Client: A lone phenylalanine sits in a strand at the site on my target, ribonuclease VapC from a Deltaproteobacteria bacterium. I have a 67-residue minibinder aimed there.

Target sequence: MRLYVDTSALVKLWIDEDGAEAVRIAFEDAVEVASSLIAQAEQRATLGRLLREGRVSRQQLPIVEAQSASHIEVMTFISPDEQLVRDAGELAFRYGLKTLDAIHLASAVVLRLVEPEHEWVFLTFDLRLARAASAEGFRVWPSAPLIP

Starting binder: SGKWRIRLIIVKAPYGVYRYYVDVVDPNGDREVYYLIEVDPDGDYEANTRKIREVLDILEEAARDAQ

Structure prediction before any mutation:
């Protein structure tokens, strides 16, 4: 299985939330895991928010940073370019997506261009983004049943 | 009947390796995506030089054929 993950899915690799175990298993079983290069900035911003909310302590920080770095090291990232940003704008307009969600969807579309021989599953916990990805022809998880 | 659209697609692959593709849409709207090169910035100097030379050779051949 080849996965495109947005930030909502990616952060579950180091936060114990609903769906985190399923994401860890999917990441471990995947042949390839991809995202947008912007996910690295989004993930860092999320960590900063969790520190301010007290959900990650200063003592935990080095451990979480090491986990994040190890996952990033083995992932594939699409670098945004001008055309990708334009395409994201059209997707945001069409589906009512937030800017960063639209960039994720546009990045998954670029991934299909460069790896047309592979099927990619779009992994997100954002329902609007999941619906848009499905409309763009992606199989979407967790919209598919998970077998315990 | 359109314009040529040409872009470079950059993919950061696992372990810091970069893959480059050229995405070309001709005036008729026909699209072709070409794999160009994969480069490890921390890689061996001679290995990277060889890969770059291979790309340059491809471009030189294309330029000659266009004449």
């Amino acid at each position: 299985m080849r996965l495109y993950v947005d930030t909502s899915a990616l952060v579950k690799l180091w936060i114990d939330e609903d769906g985190a175990e399923a994401v860890r298993i999917a990441f471990e079983d995947a042949v390839e895991v991809a995202s947008s290069l912007i996910a690295q900035a989004e993930q860092r911003a999320t960590l900063g928010r969790l520190l301010r909310e007290g959900r990650v302590s200063r003592q935990q920080l080095p451990i979480v940073e090491a986990q994040s770095a190890s996952h990033i090291e083995v992932m594939t990232f699409i670098s945004p370019d001008e055309q990708l940003v334009r395409d994201a704008g059209e997707l945001a307009f069409r589906y009512g997506l937030k800017t960063l969600d639209a960039i994720h969807l546009a990045s998954a579309v670029v991934l299909r261009l460069v790896e047309p021989e592979h099927e990619w599953v779009f992994l997100t916990f954002d329902l609007r983004l999941a619906r848009a990805a499905s409309a763009e022809g992606f199989r979407v998880w967790p919209s598919a049943p998970l077998i315990p | 009947s359109g314009k040529w659209r040409i872009r470079l697609i950059i993919v950061k692959a696992p372990y810091g390796v970069y893959r480059y593709y050229v995405d070309v849409v001709d005036p008729n709207g026909d699209r072709e995506v070409y794999y160009l090169i994969e480069v490890d910035p921390d890689g061996d100097y001679e290995a990277n030089t060889r890969k770059i030379r291979e790309v340059l050779d491809i471009l030189e051949e294309a330029a000659r054929d266009a004449q």

How does the binder meet that residue?

Consultant: All structures and effects on binding here are computed predictions, not laboratory measurements. The phenylalanine is target F77. The binder's first strand lies alongside it, with backbone hydrogen bonds from binder I10, K12 and the loop residue Y15 to target S79, F77 and E73. Nearby, the target offers hydrophobic side chains, including I78, V110, L113 and V114, and acidic ones, including E32, D81 and E115.

Client: The first trial puts I9R+P14Y into the binder's first strand. How does it fare?

Consultant: It ranks far lower than the start. Binder I9 originally rests against target V110 and V114, and P14 against target V74 and M75. The mutant cannot be placed with confidence, so its contacts are unknown. A charge facing those valines is probably costly, though tyrosine could also be too bulky for the proline's place.

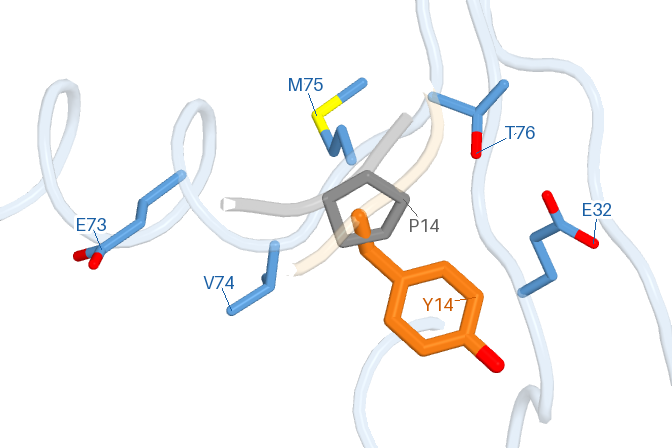
P14Y near target V74, M75 and T76, with the old side chain gray, the new one orange and target residues blue. Dashes in these pictures mark polar contacts in a single prediction; the text goes by what most predictions agree on, which may be fewer bonds.

Client: What about R7I+I10L, in the same strand?

Consultant: That ranks lower. Binder R7 forms a salt bridge with target D81 and leans on Q83, whereas isoleucine keeps only the Q83 contact. L10 preserves the backbone bond and packing with target S79, and binder R5 gains a hydrogen bond to Q83. The missing salt bridge is the visible loss, but neither mutation is tested alone.

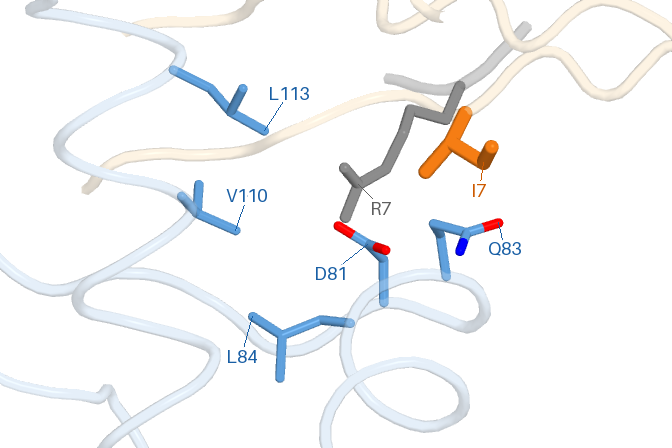
R7I beside target D81, Q83 and L84.

Client: And L8F+I9H?

Consultant: The design ranks far lower. Binder position 8 only grazes target D81 with either side chain. H9 still meets target V110 and V114, and binder V33 gains contact with V114, while I10 stops packing against target S79. I suspect a polar ring suits the valines less well than isoleucine does, though F8 may contribute.

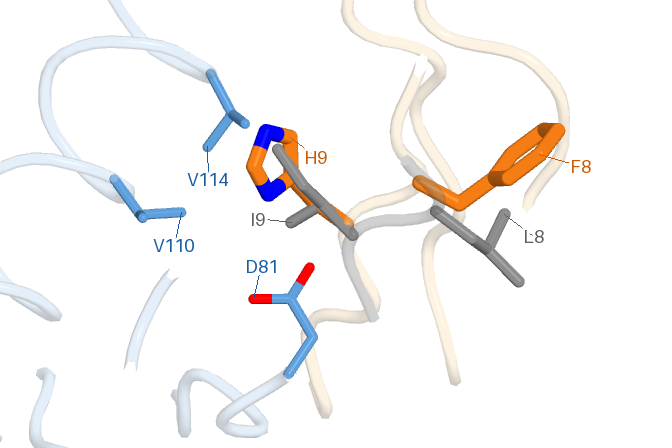
L8F+I9H with target D81, V110 and V114.

Client: Suppose the trial is R7S+Y21D.

Consultant: It also ranks far lower, and no reliable binding arrangement emerges. Serine is short and uncharged, so it cannot reproduce the salt bridge to target D81. Y21, in the binder's second strand, normally covers target V114, and aspartate would offer that hydrophobic surface a charge. Either could explain the drop.

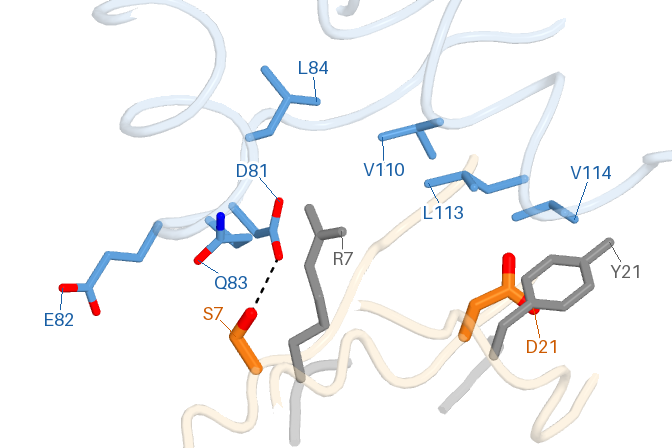
R7S+Y21D among target D81, Q83, L113 and V114.

Client: Where does R7M+P14A land?

Consultant: It ranks far lower, again with an uncertain placement. Methionine has much of arginine's length but no charge for target D81. Alanine lacks the proline ring that fits against target V74 and M75, and it allows the backbone more freedom. Their separate costs are unknown.

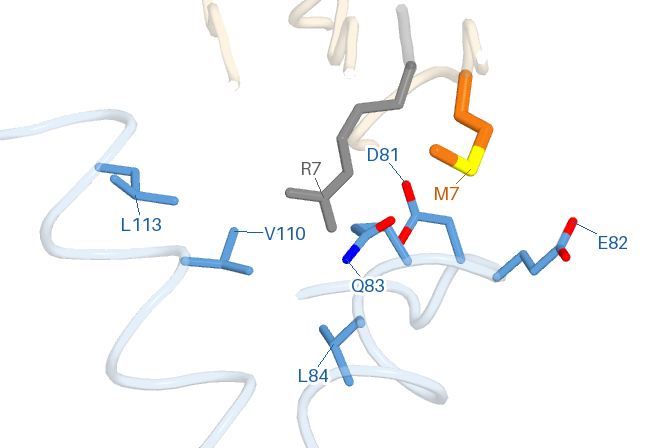
R7M near target D81, E82 and Q83.

Client: How about R7K+Y15H?

Consultant: This pair ranks far lower too. K7 retains both the salt bridge to target D81 and the contact with Q83. In the binder's loop, H15 keeps the backbone bond to target E73 and adds another hydrogen bond to it, but loses the tyrosine's packing against E73 and V74. That packing may matter more than the added bond, or lysine may be an imperfect substitute for arginine.

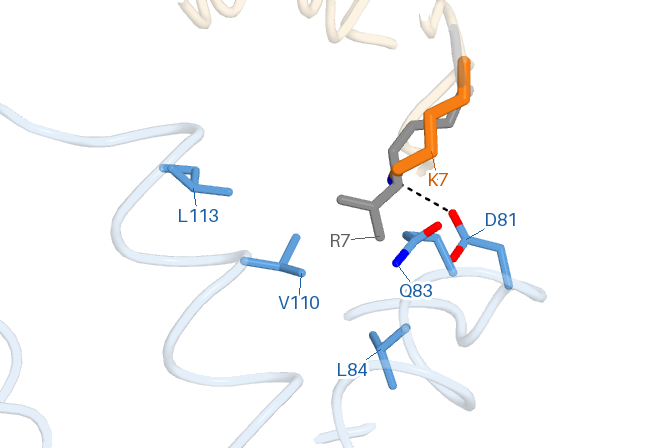
R7K facing target D81 and Q83.

Client: What happens with I9A+Y15F?

Consultant: It ranks far lower, and the prediction cannot settle on how the chains meet. Alanine removes most of the side chain lying against target V110 and V114, while phenylalanine keeps the ring that faces target E73 and V74 and sheds only a hydroxyl. I9A is the likelier culprit on chemical grounds, but that is an inference.

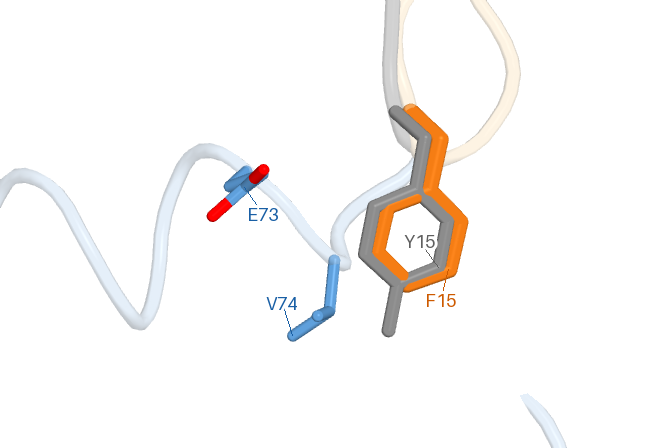
Y15F next to target E73 and V74.

Client: Next is K12Y+R31K.

Consultant: The result ranks far lower. Binder Y12 maintains the backbone bond to target F77 and adds packing against L37 and S79. In the third strand, K31 loses the arginine's contact with target L113, which binder V33 now touches. These contacts do not explain so large a fall.

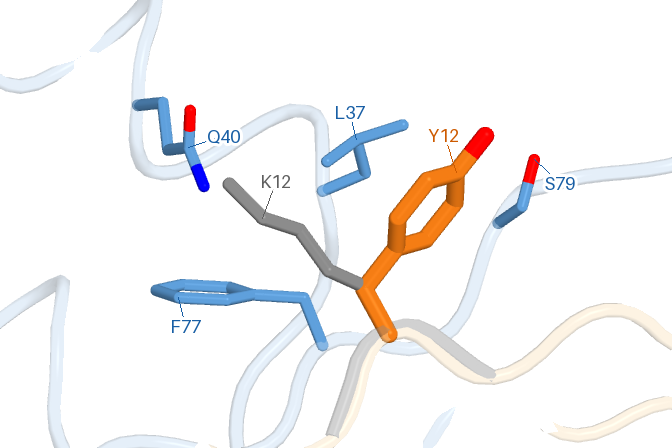
K12Y with target L37, F77 and S79.

Client: And I10V+R31V?

Consultant: It ranks lower, so the start is still the running best. V10 keeps the backbone pairing with target S79 and trades its packing there for another hydrogen bond. V31 has no stable partner on the target, and binder V33 again takes up target L113. Both side chains shrink, so reduced surface coverage is a plausible cause.

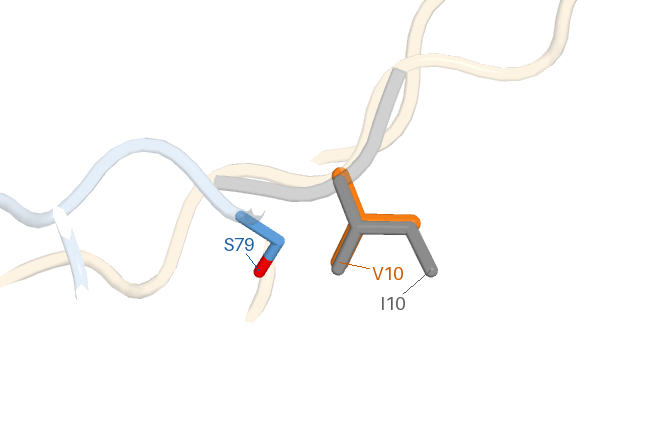
I10V alongside target S79.

Client: What does A13K+D40G do?

Consultant: It ranks higher and becomes the running best. Binder A13 only brushes target M75 and T76, whereas lysine lies along T76 and forms salt bridges with target E32 and E115. Position 40, in the third strand, makes no lasting target contact before or after. Binder V33 gains packing against target L113 and V114, while I10 loses its packing with S79 and R31 with L113. A positive charge between the glutamates is the natural explanation, although an indirect effect of D40G cannot be excluded.

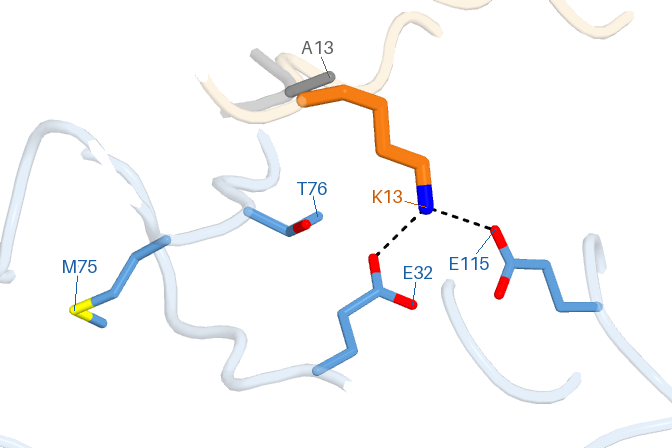
A13K with target E32, M75, T76 and E115.

Client: With both carried forward, how does K12L+P14W compare?

Consultant: It ranks far lower than the running best. L12 keeps the backbone bond to target F77 and also packs against that residue. W14 still touches target V74, but gives up M75 and meets E32. Tryptophan may fit poorly where the compact proline sits, and losing the lysine may matter too.

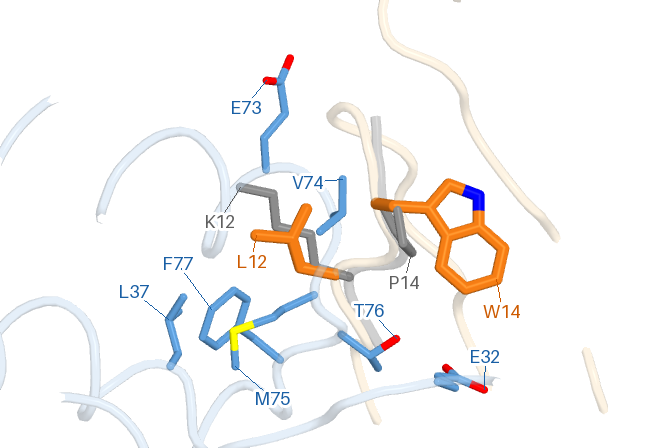
K12L+P14W around target E32, V74, M75 and F77.

Client: Then K13Y+Y15H?

Consultant: That design ranks lower. Y13 stays against target T76 and hydrogen-bonds to E115, but the lysine's salt bridges are gone. H15 has only a faint contact with target E73, without the backbone bond or the V74 packing. Binder R19 also loses its salt bridge to target E115, and V33 leaves target L113 and V114 as R31 returns to L113. Lost charge pairing and a looser loop probably both contribute.

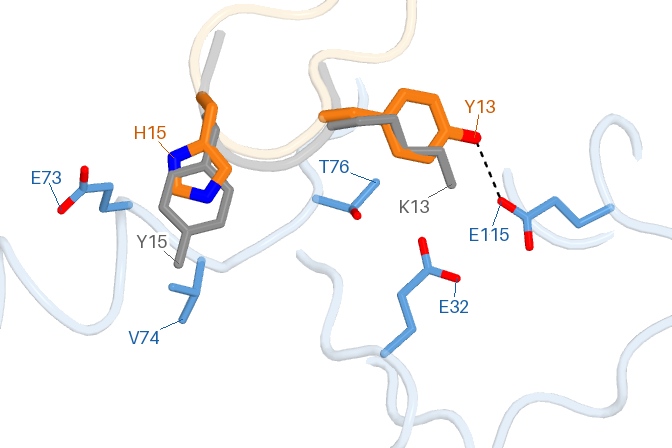
K13Y+Y15H near target E32, E73, V74, T76 and E115.

Client: How is R7W+V33I?

Consultant: It ranks far lower. W7 lies against target E82 and Q83 with no salt bridge to D81, while I33 touches target L113 and V114 just as valine does. Binder R5 gains a hydrogen bond to Q83 but also comes close to target R86. The lost charge pair and that possible repulsion are the clearest suspects.

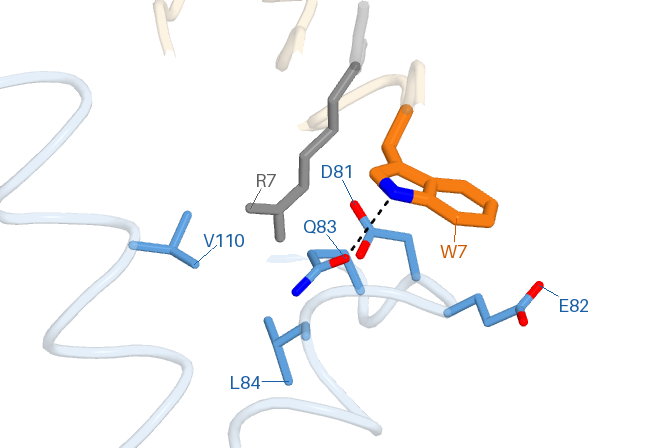
R7W beside target D81, E82 and Q83.

Client: What of K13Y+P14D?

Consultant: This one ranks far lower, with no trustworthy model of the complex. Tyrosine removes the charge that pairs with target E32 and E115, and aspartate replaces the proline against target V74 and M75. The earlier K13Y design falls less far, which suggests that an acid at binder position 14 is particularly unwelcome, though that design also carries Y15H.

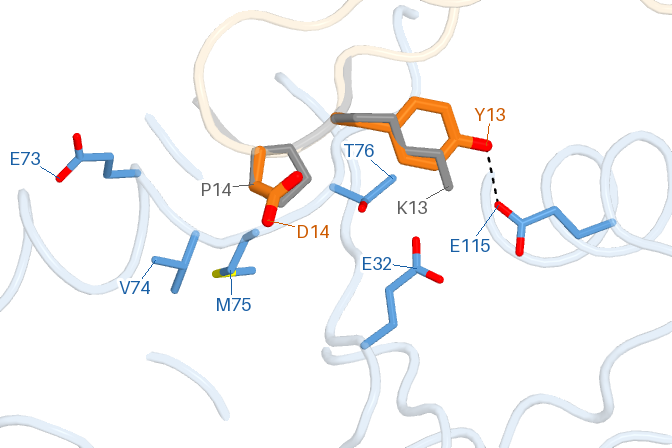
K13Y+P14D with target E32, V74, M75 and E115.

Client: And R5N+D30R?

Consultant: It ranks higher, and both mutations join the running best. Binder R5 has no consistent target contact in the preceding best, whereas N5, in the first strand, hydrogen-bonds to target Q83. Position 30, in the third strand, stays clear of the target either way. Binder K12 gains packing against target F77, while R19 loses its salt bridge to E115 and V33 its contact with V114. A neutral amide may suit Q83 without bringing a positive charge near target R86. D30R could also help, by making the binder less negative opposite an acidic site.

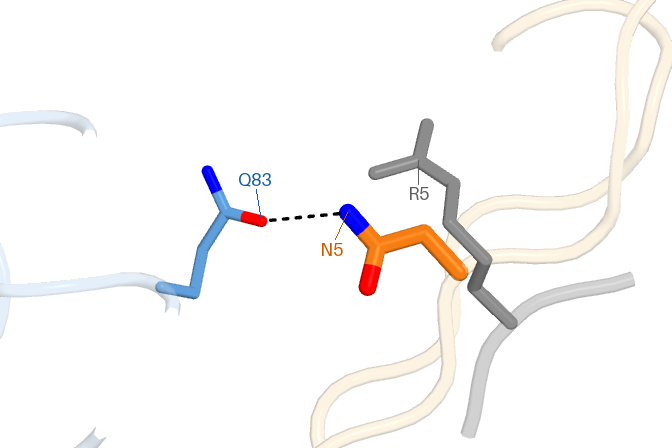
R5N next to target Q83.

Client: From there, what does R7T+K13R give?

Consultant: It ranks far lower. T7 hydrogen-bonds to target D81 but loses the salt bridge and the Q83 packing. R13 pairs with target E32, giving up E115 and T76. Binder R31 gains a salt bridge to target D87, and K12 stops packing against F77. Both mutated positions seem to need a particular reach and shape as well as charge, though their effects are not separated.

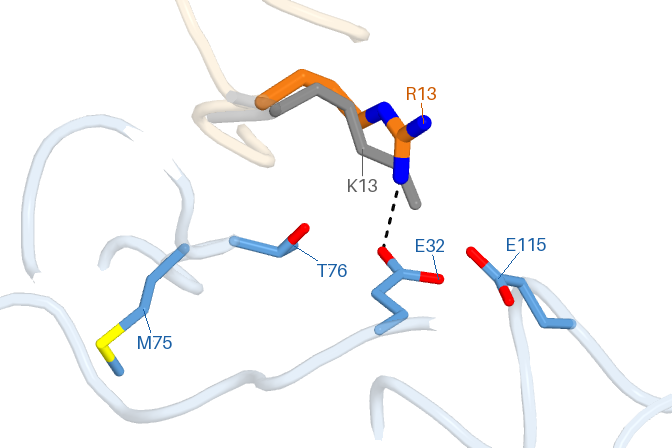
K13R with target E32, T76 and E115.

Client: Which design is best overall?

Consultant: The one carrying R5N+A13K+D30R+D40G. It ranks far higher than the start, and its interface is predicted with confidence.

Final binder: SGKWNIRLIIVKKPYGVYRYYVDVVDPNGRREVYYLIEVGPDGDYEANTRKIREVLDILEEAARDAQ

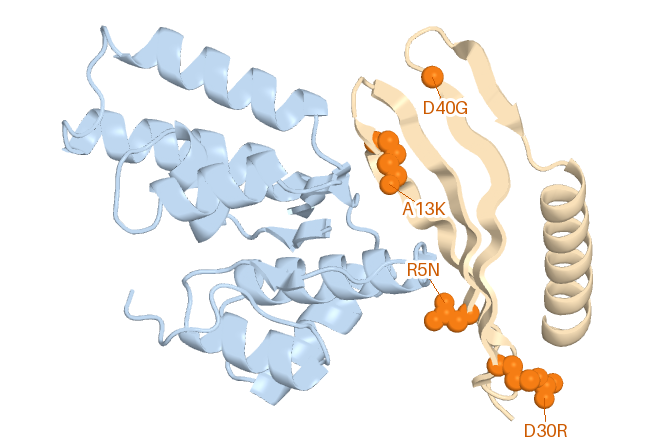
The final complex, with the target pale blue, the binder pale orange and side chains that differ from the start as orange spheres.

Client: So what does this target want from a binder?

Consultant: The predictions favor a strand whose backbone pairs with target S79 and F77, followed by a loop bonded to E73. Along that strand, they favor hydrophobic side chains: binder I9 against target V110 and V114, V11 against I78, and a compact P14 against V74 and M75. Y15 adds aromatic packing against target E73 and V74. From the neighboring strands, binder Y21 covers target V114, while D23, R31 and V33 lie against L113.

Around that core, they favor arginine at binder position 7 for target D81, lysine at 13 for E32 and E115, and asparagine at 5 for Q83. Every design that replaces binder R7, I9, P14 or Y15 ranks lower, as does each that replaces K13, although all mutations come in pairs, so individual credit is uncertain. The predictions argue against putting charged or polar groups on the hydrophobic patch, shrinking the side chains that cover it, and assuming that lysine and arginine are interchangeable.